# Side-chain swaps in a minibinder against a sigma-70 region 2 protein

The starting design was a helical, 88-residue minibinder set against an RNA polymerase sigma-70 region 2 domain-containing protein from Cytophagales. All structures and binding outcomes were computed, not measured.

Target sequence: MTDIEMIRMIKDKDQRGLTLLYESFRPEFVNWITKFTGCNGEDASEYYQAAVLIMYDNIHNGRLEDLRSSLKTYLFSIGKNLIWDRNRQQGRTEKIKAEYYLQMHMGNTNNERDQLIEENNLNLISRCFDQLGDPCHTLLDLFYYQKKSMEEITVELNYKNTDSAKNQKYKCIERLRKLVDTEKARLEIE

Starting design: MAADEIREARRILDDDDDDDDDVRRLIRRLARRLIRKYKILAYLDIWKDLEASGGGDEEDIALVERFYRRARRKLAKLQRVFEILRRA

A model of the two together, with the target as the first chain:
């Protein structure tokens, strides 16, 4: 099966193309990523599955019509990007300490600075959100994560009317802001 | 739409069927990633509301909006792959 034939099947929405792609490169990729990262076999399989699906999506959208490298080479480059993403997540605690230090010394590019700012604030909000007690944790989860309307939340949480639910949401956001501000002050001292 | 997709992802993860093949394990892993990306979007929406109500300036709000757009693009890519596999 040539690369061109496999690409053609994927563009034609033939699901056999995904199966063939998945089976074609698995041993080489898993062997390579295990050597490159030291990860176990389950992690290697997860990387492979994610990389295959990203490549499938890119082919399906027509972004690879002028591919000059082999599908194997392209797949491995996707794998490298996935490894970079995972390594950043694993170093989250070290990045909080490094972000504090970097604010004093200004060593990064603007893009890398934006990524640190995003990660630090999302971690902060996530921790503070997890510290919310009920009913605030449940209400905000329904609204922001589950995307329920205030009318749906009113019924589900047994509020008297929608205005009562909106008032409670406002109070929950204010409580979350206080937790975030307190934690920011704590991290600045430490 | 987003609520329906989150419910389907949760249903996939709550299934106690021990008869998993490689494709089903992949679908479960993508469902977990999908849920995580929706959580990130929820936290970005919360962050935006904290800046807006807390007196954040236009620059701070614009920065959060850039992060939100980037996260939406990443979600869209994952959604396409997840949908293809579920239809199989």
């Amino acid at each position: 099966m040539t690369d061109i034939e496999m690409i053609r099947m994927i563009k034609d929405k033939d699901q056999r193309g995904l199966t063939l792609l998945y089976e074609s490169f698995r041993p080489e990729f898993v062997n390579w990523i295990t050597k490159f990262t030291g990860c176990n076999g389950e992690d290697a399989s997860e990387y492979y599955q994610a990389a295959v699906l990203i490549m499938y999506d890119n082919i399906h959208n027509g972004r690879l019509e002028d591919l000059r490298s082999s599908l194997k080479t392209y797949l491995f480059s996707i794998g490298k990007n996935l490894i970079w993403d995972r390594n950043r997540q694993q170093g989250r605690t070290e990045k909080i300490k490094a972000e504090y230090y970097l604010q004093m010394h200004m060593g990064n590019t603007n893009n890398e600075r934006d990524q640190l700012i995003e990660e630090n604030n999302l971690n902060l909000i996530s921790r503070c959100f997890d510290q919310l007690g009920d009913p605030c944790h449940t209400l905000l989860d329904l609204f922001y994560y589950q995307k329920k309307s205030m009318e749906e939340i009113t019924v589900e949480l047994n509020y008297k009317n929608t205005d009562s639910a909106k008032n409670q949401k406002y109070k929950c956001i204010e409580r979350l802001r206080k937790l975030v501000d307190t934690e920011k002050a704590r991290l600045e001292i430490e | 739409m987003a609520a329906d997709e989150i419910r389907e992802a949760r249903r996939i993860l709550d299934d106690d069927d021990d008869d998993d093949d490689d494709v089903r394990r992949l679908i479960r892993r993508l469902a977990r990633r999908l849920i995580r990306k929706y959580k990130i979007l929820a936290y970005l929406d919360i962050w935006k509301d904290l800046e807006a109500s807390g007196g954040g300036d236009e620059e701070d709000i614009a920065l959060v909006e850039r992060f939100y757009r980037r996260a939406r693009r990443k979600l869209a890519k994952l959604q396409r792959v997840f949908e293809i596999l579920r239809r199989a």

Binder helix 2 supplied most of the interface. Its Y43, I46 and W47 gathered around target I125, while A42, D45 and D49 met target Y144. On helix 3, F67 lay against target D114 and E118, and V81 and L85 reached a second patch around target L53. Each trial was compared with the reference, the best design up to that point.

## 1. R29E and Y43K

Binder R29 lay against target E46, and Y43 against target I125, S126 and F129. These swaps gave a likely better binder than the starting design, and both were carried forward.

In a shifted pose, K43 met target L122 and E29 grazed target Q49. Binder W47 and L50 gained target L122 and L176, respectively, and this extra hydrophobic packing may explain the improvement.

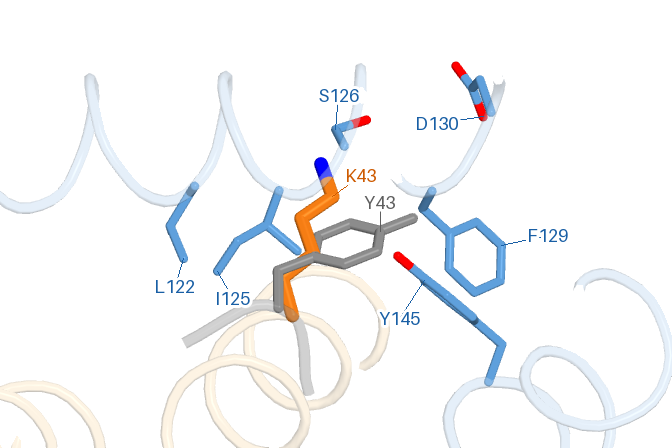
Y43K near target L122, I125, S126 and F129, with the old side chain gray, the new one orange and target residues blue. In every panel, a dashed line is a polar contact in that particular model; the description keeps to bonds found in a majority of the models.

## 2. L30W, D45F, I46L and K74V

Binder L30 touched target L53, D45 formed a salt bridge with target K147, and I46 nestled among target I125, F129 and Y144. K74 had no consistent partner. The predicted binding verdict was strongly unfavorable.

The variant could not be placed reliably. Losing the salt bridge or reshaping the hydrophobic fit may have contributed.

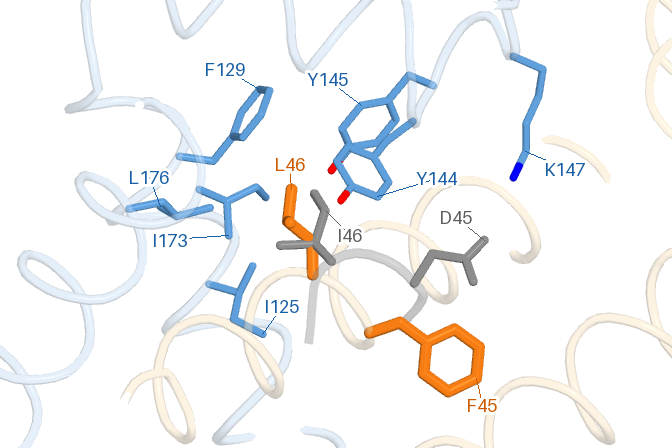
I46L and D45F overlaid on the reference pose, near target I125, F129, Y144 and K147.

## 3. L30M and I84T

Binder L30 contacted target L53, and I84 contacted target Q15 and L18. In this variant, the modelled interaction was preserved, and the reference stood.

Neither new side chain kept a consistent partner, suggesting that the old contacts contributed little.

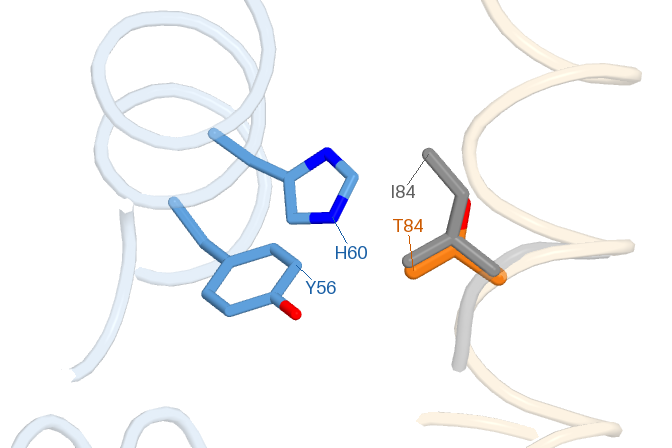
I84T near target Y56 and H60, with the old binder overlaid on the new pose.

## 4. A42S and V81I

Binder A42 sat against target Y144 and Y145, and V81 against target L18 and Y56. With these swaps introduced, predicted affinity held steady, and neither was kept.

As the pose moved, S42 hydrogen-bonded to the target's K147 and Y144 backbone, while I81 met target Q49 and L53. The new bonds may only have repaid the cost of displacing water.

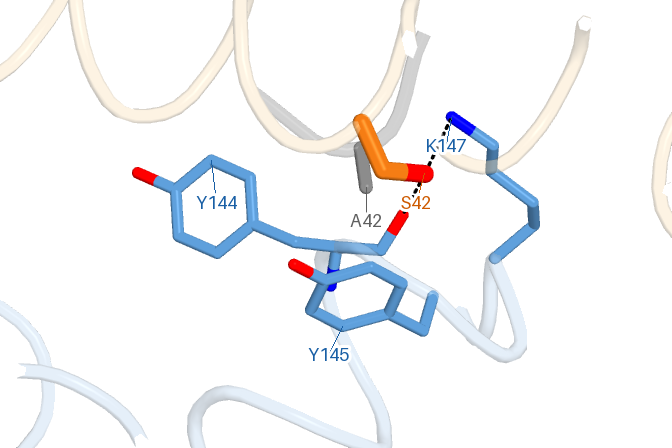
A42S beside target Y144, Y145 and K147.

## 5. D22L, L26H, I46W and S53D

Binder D22 formed a salt bridge with target R26, and L26 touched target Y22 and Q49. I46 adjoined target I125, F129 and Y144, while S53 skimmed target I173, E174 and R177. The result was likely a far poorer binder than the reference.

No dependable complex emerged. Tryptophan may have overfilled the space around position 46, although any of the swaps could be responsible.

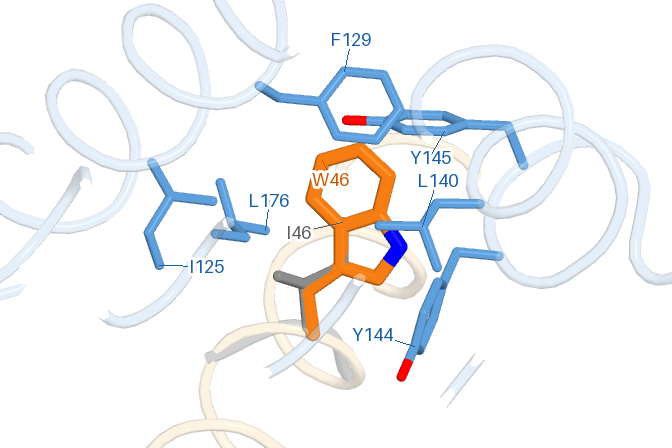
I46W overlaid on the reference pose, among target I125, F129 and Y144.

## 6. K43S and W47I

Binder K43 touched target L122, and W47 spanned target E118, N121, L122 and I125. The computed verdict on binding was strongly unfavorable.

The binder shifted, and S43 hydrogen-bonded to target Y145. I47 retained only target N121 and I125, and binder L50 lost I125. Isoleucine probably could not replace the broad face of the tryptophan ring, though K43S may also have mattered.

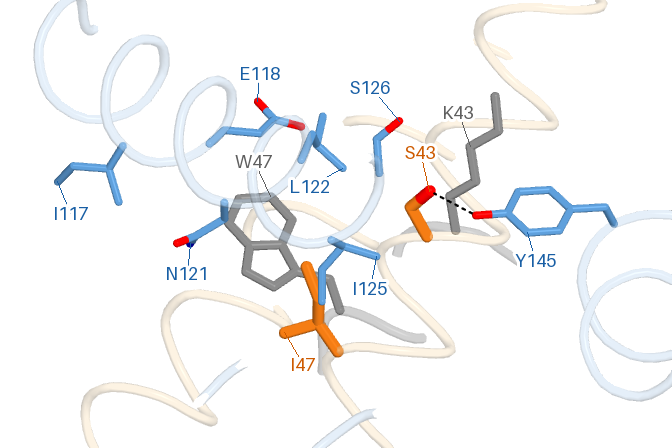
W47I and K43S near target E118, N121, L122, I125 and Y145.

## 7. A2W, A42Y, D49Y and K74V

Binder A2 touched target K147, A42 adjoined target Y144 and Y145, and D49 hydrogen-bonded to Y144. Binder K74 lacked a regular partner. The variant's predicted interaction with the target was greatly weakened.

Its placement was uncertain. Bulky aromatics plausibly crowded the surface around target Y144 and K147.

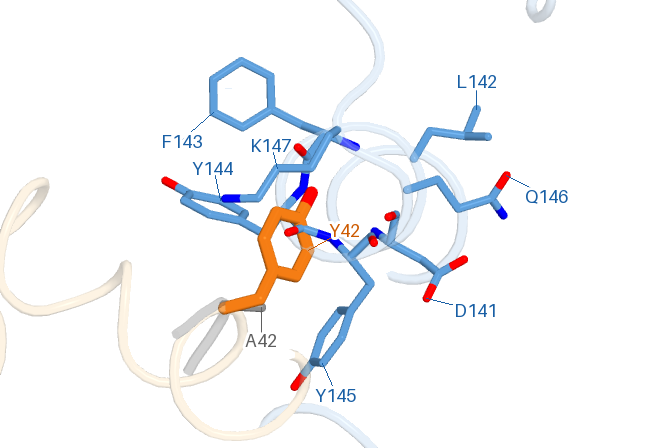
A42Y overlaid on the reference pose, near target Y144, Y145 and K147.

## 8. A3S, L44D, L50I and R70I

Binder A3 touched target K147, L44 touched target L122, and L50 lay among target I125, L176, R177 and V180. R70 formed a salt bridge with target E118. With these swaps, expected affinity fell sharply.

No trustworthy pose was found. Placing a charge against target L122 and altering the branching at binder position 50 were possible causes.

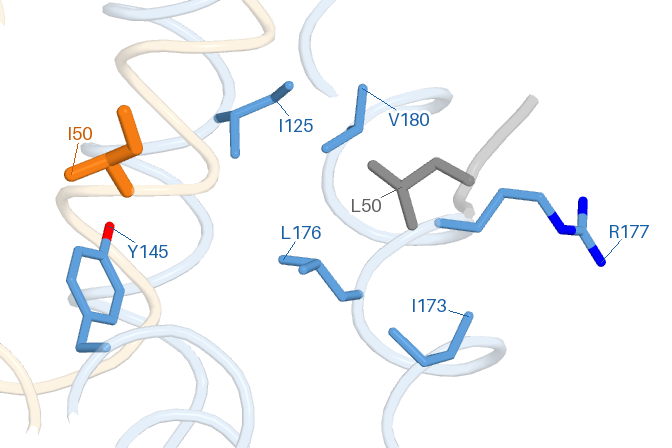
L50I overlaid on the reference pose, among target I125, L176, R177 and V180.

## 9. V23I, E29S, R33L and G54A

Binder V23 touched target Y22, while E29, R33 and G54 grazed target Q49, L53 and R177, respectively. Predicted binding was on par with the reference, which was retained.

In an altered pose, I23 added target T19, S29 hydrogen-bonded to target Q49, and L33 reached target E99 and L102. The contacts did not explain why no benefit followed.

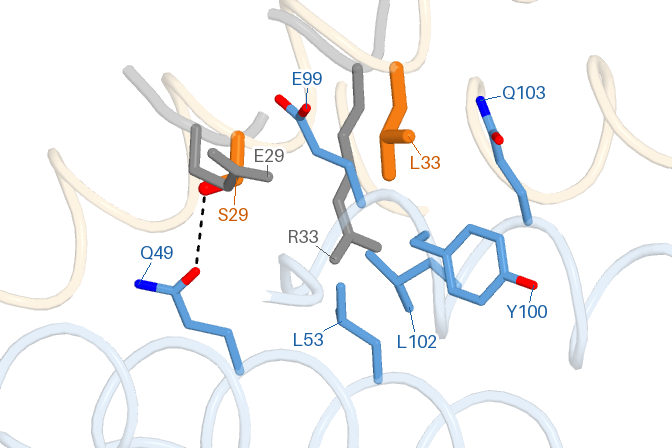
R33L and E29S near target Q49, L53, E99 and L102.

## 10. L30K, W47A, F67H and I84R

Binder L30 met target L53, and W47 covered the target helix between E118 and I125. F67 touched target D114 and E118, and I84 touched target Q15 and L18. The modelled binding verdict was unfavorable.

The pose changed, with hydrogen bonds from K30 to target Q49 and from H67 to the target D114 backbone. A47 hardly reached the helix, a loss these bonds apparently did not offset.

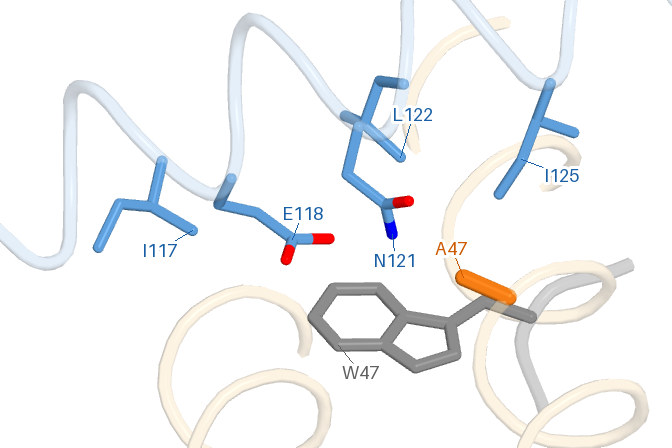
W47A facing target E118, N121, L122 and I125.

## 11. D22P, K39A, L63F and V81Y

Binder D22 made polar contacts with target R26, S45 and Q49, and K39 touched target Y145. L63 skimmed target D114 and I117, and V81 met target L18 and Y56. The predicted interaction was strengthened, and this variant became the reference.

After a shift in pose, P22 lay against target T19, Y22 and E23, and A39 kept target Y145. F63 engaged target D114 and I117 more fully, and Y81 covered target A50 and L53. The larger rings may have improved packing, and proline can suit the start of a helix, but no swap was tested alone.

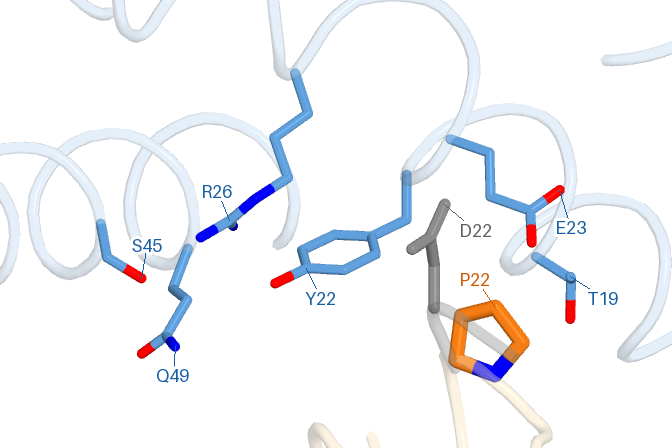
D22P near target T19, Y22, E23 and R26.

## 12. A3S and R33Q

Binder A3 brushed target Q146 and K147, while R33 touched target E46 and hydrogen-bonded to target Q49. With both swaps, computed affinity held steady, leaving the reference unchanged.

S3 hydrogen-bonded to the target Q146 backbone, whereas Q33 only grazed target Q49. The gain and loss may have cancelled, or both may have been minor.

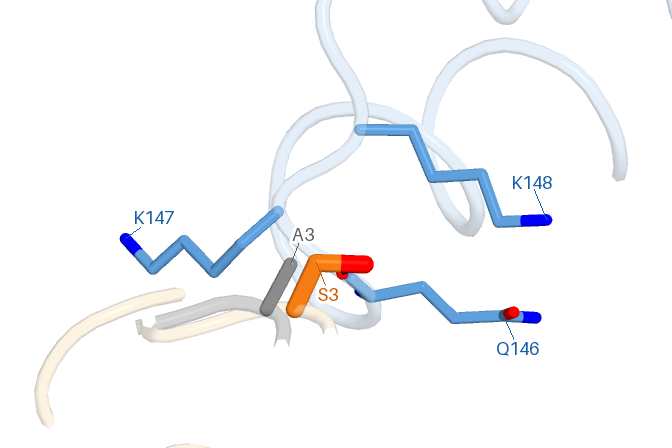
A3S beside target Q146, K147 and K148.

## 13. L50R, R66S, L85R and A88V

Binder L50 contacted target I125, L176 and R177, and R66 brushed target D114. L85 met target L18 and L53, and A88 met target Y56. The variant was predicted to be a much poorer binder.

It had no reliable pose. The arginines probably brought unwelcome charge into both hydrophobic patches, with R50 also facing the like-charged target R177.

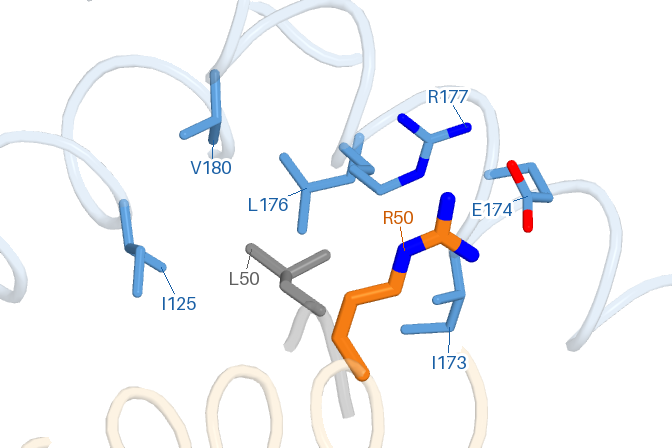
L50R overlaid on the reference pose, near target I125, L176 and R177.

## 14. R33Q and F67S

Binder R33 engaged target E46 and Q49, and F67 rested against target D114 and E118. The predicted binding verdict was neutral, and neither swap was adopted.

Q33 again made little contact, while S67 hydrogen-bonded to target E118. This acidic surface seemed to accept a small hydroxyl side chain in place of a ring.

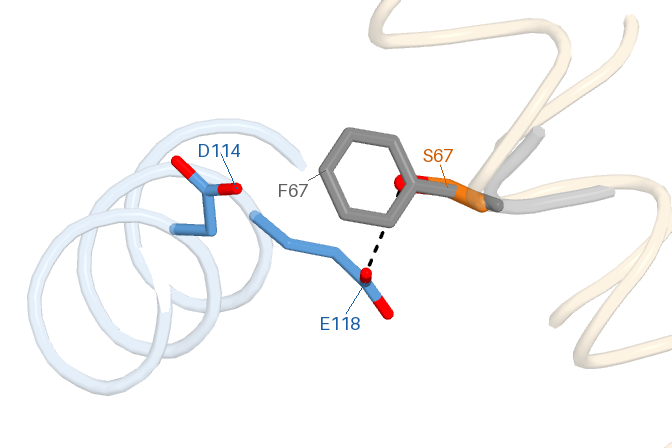
F67S beside target D114 and E118.

## 15. I6M, L44Y, W47Q and F67H

Binder I6 skimmed target Y145 and K147, and L44 touched target L122. W47 covered target E118, N121 and I125, and F67 met target D114 and E118. The modelled interaction was greatly weakened.

M6 reached target Q146 and K147, and Y44 and H67 hydrogen-bonded to target E118. However, Q47 merely brushed target N121, and L50 lost target I125. Polar contacts again seemed a poor substitute for hydrophobic coverage.

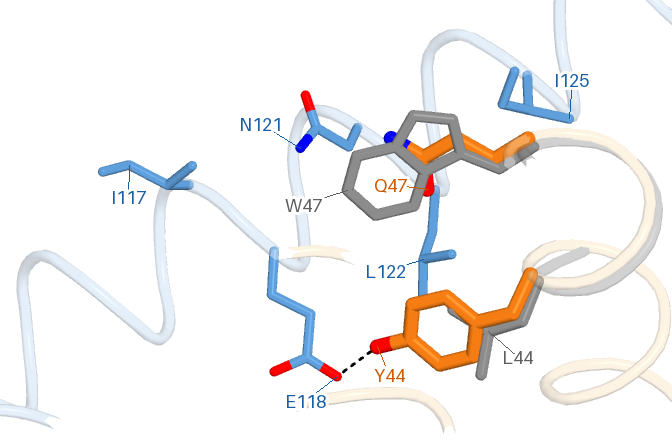
W47Q and L44Y near target E118, N121, L122 and I125.

## 16. W47L and R70H

Binder W47 lay across target E118, N121 and I125, while R70 grazed target E118. With these swaps introduced, predicted affinity fell.

H70 found target Q89, R92 and T93, but L47 kept only target I125. As with isoleucine, hydrophobic character without tryptophan's breadth appeared insufficient.

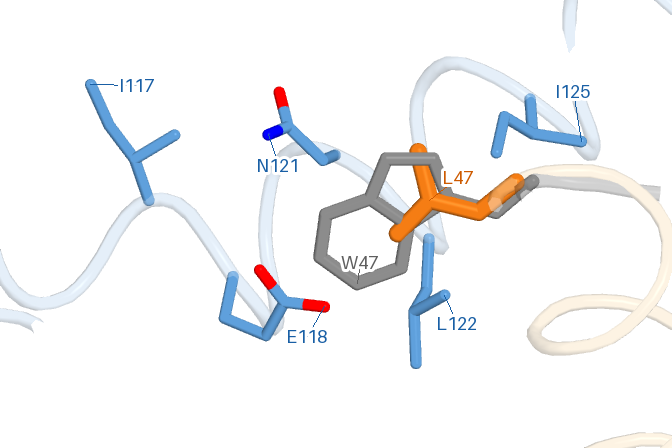
W47L facing target E118, N121 and I125.

## 17. V23R and L26F

Binder V23 touched target L18 and T19, and L26 touched target Y22 and Q49. Expected binding was on par with the reference, which stayed in place.

The pose shifted, bringing R23 to target T93 and F26 to target K97, Y100 and Y101. This new packing may have balanced the contacts left behind.

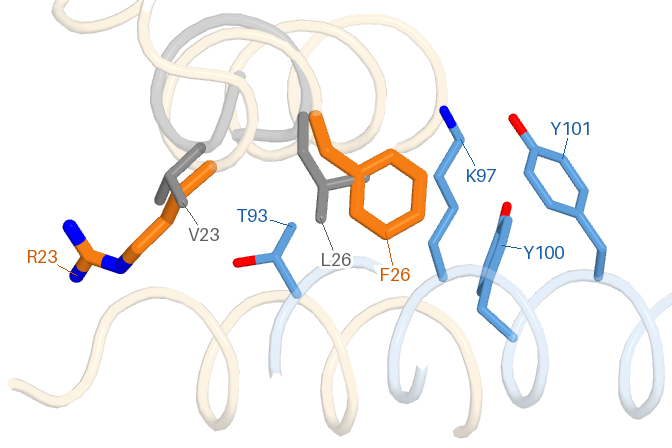
L26F and V23R near target T93, K97, Y100 and Y101, with the old binder overlaid on the new pose.

## The resulting design and the target's preferences

The best design by prediction came from trial 11 and carried D22P, R29E, K39A, Y43K, L63F and V81Y.

Final design: MAADEIREARRILDDDDDDDDPVRRLIRELARRLIRKYAILAKLDIWKDLEASGGGDEEDIAFVERFYRRARRKLAKLQRYFEILRRA

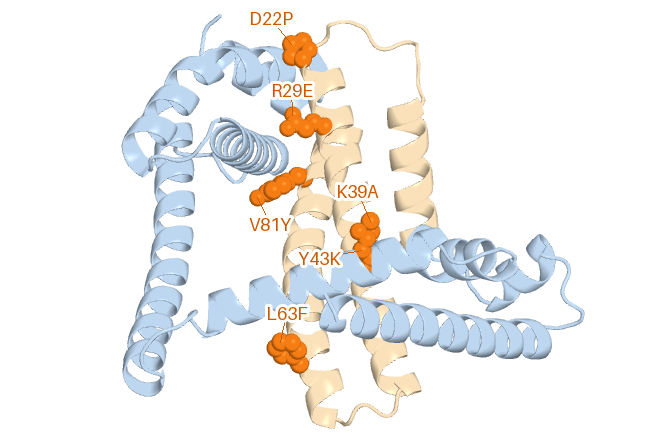
The final complex, with the target pale blue, the binder pale orange and side chains that differ from the start as orange spheres.

The predictions favor a hydrophobic core on binder helix 2: L44 against target L122, I46 against target I125, F129 and Y144, W47 across target E118, N121 and I125, and L50 beside target L176. The case for a broad aromatic at position 47 is strongest, since every variant lacking it fared worse, although each carried other swaps. Around target Y144 and K147, the predictions favor a small residue at binder position 42 and the polar contacts of D45 and D49. Binder L85 suits the patch at target L18 and L53, while P22, A39, F63 and Y81 are supported only as a group, as are E29 and K43.

Binder positions 23, 33, 67 and 84 tolerated some change. The predictions argue against shrinking W47, adding bulk at positions 42 or 46, placing charge at 44, 50 or 85, and trading core packing for extra hydrogen bonds.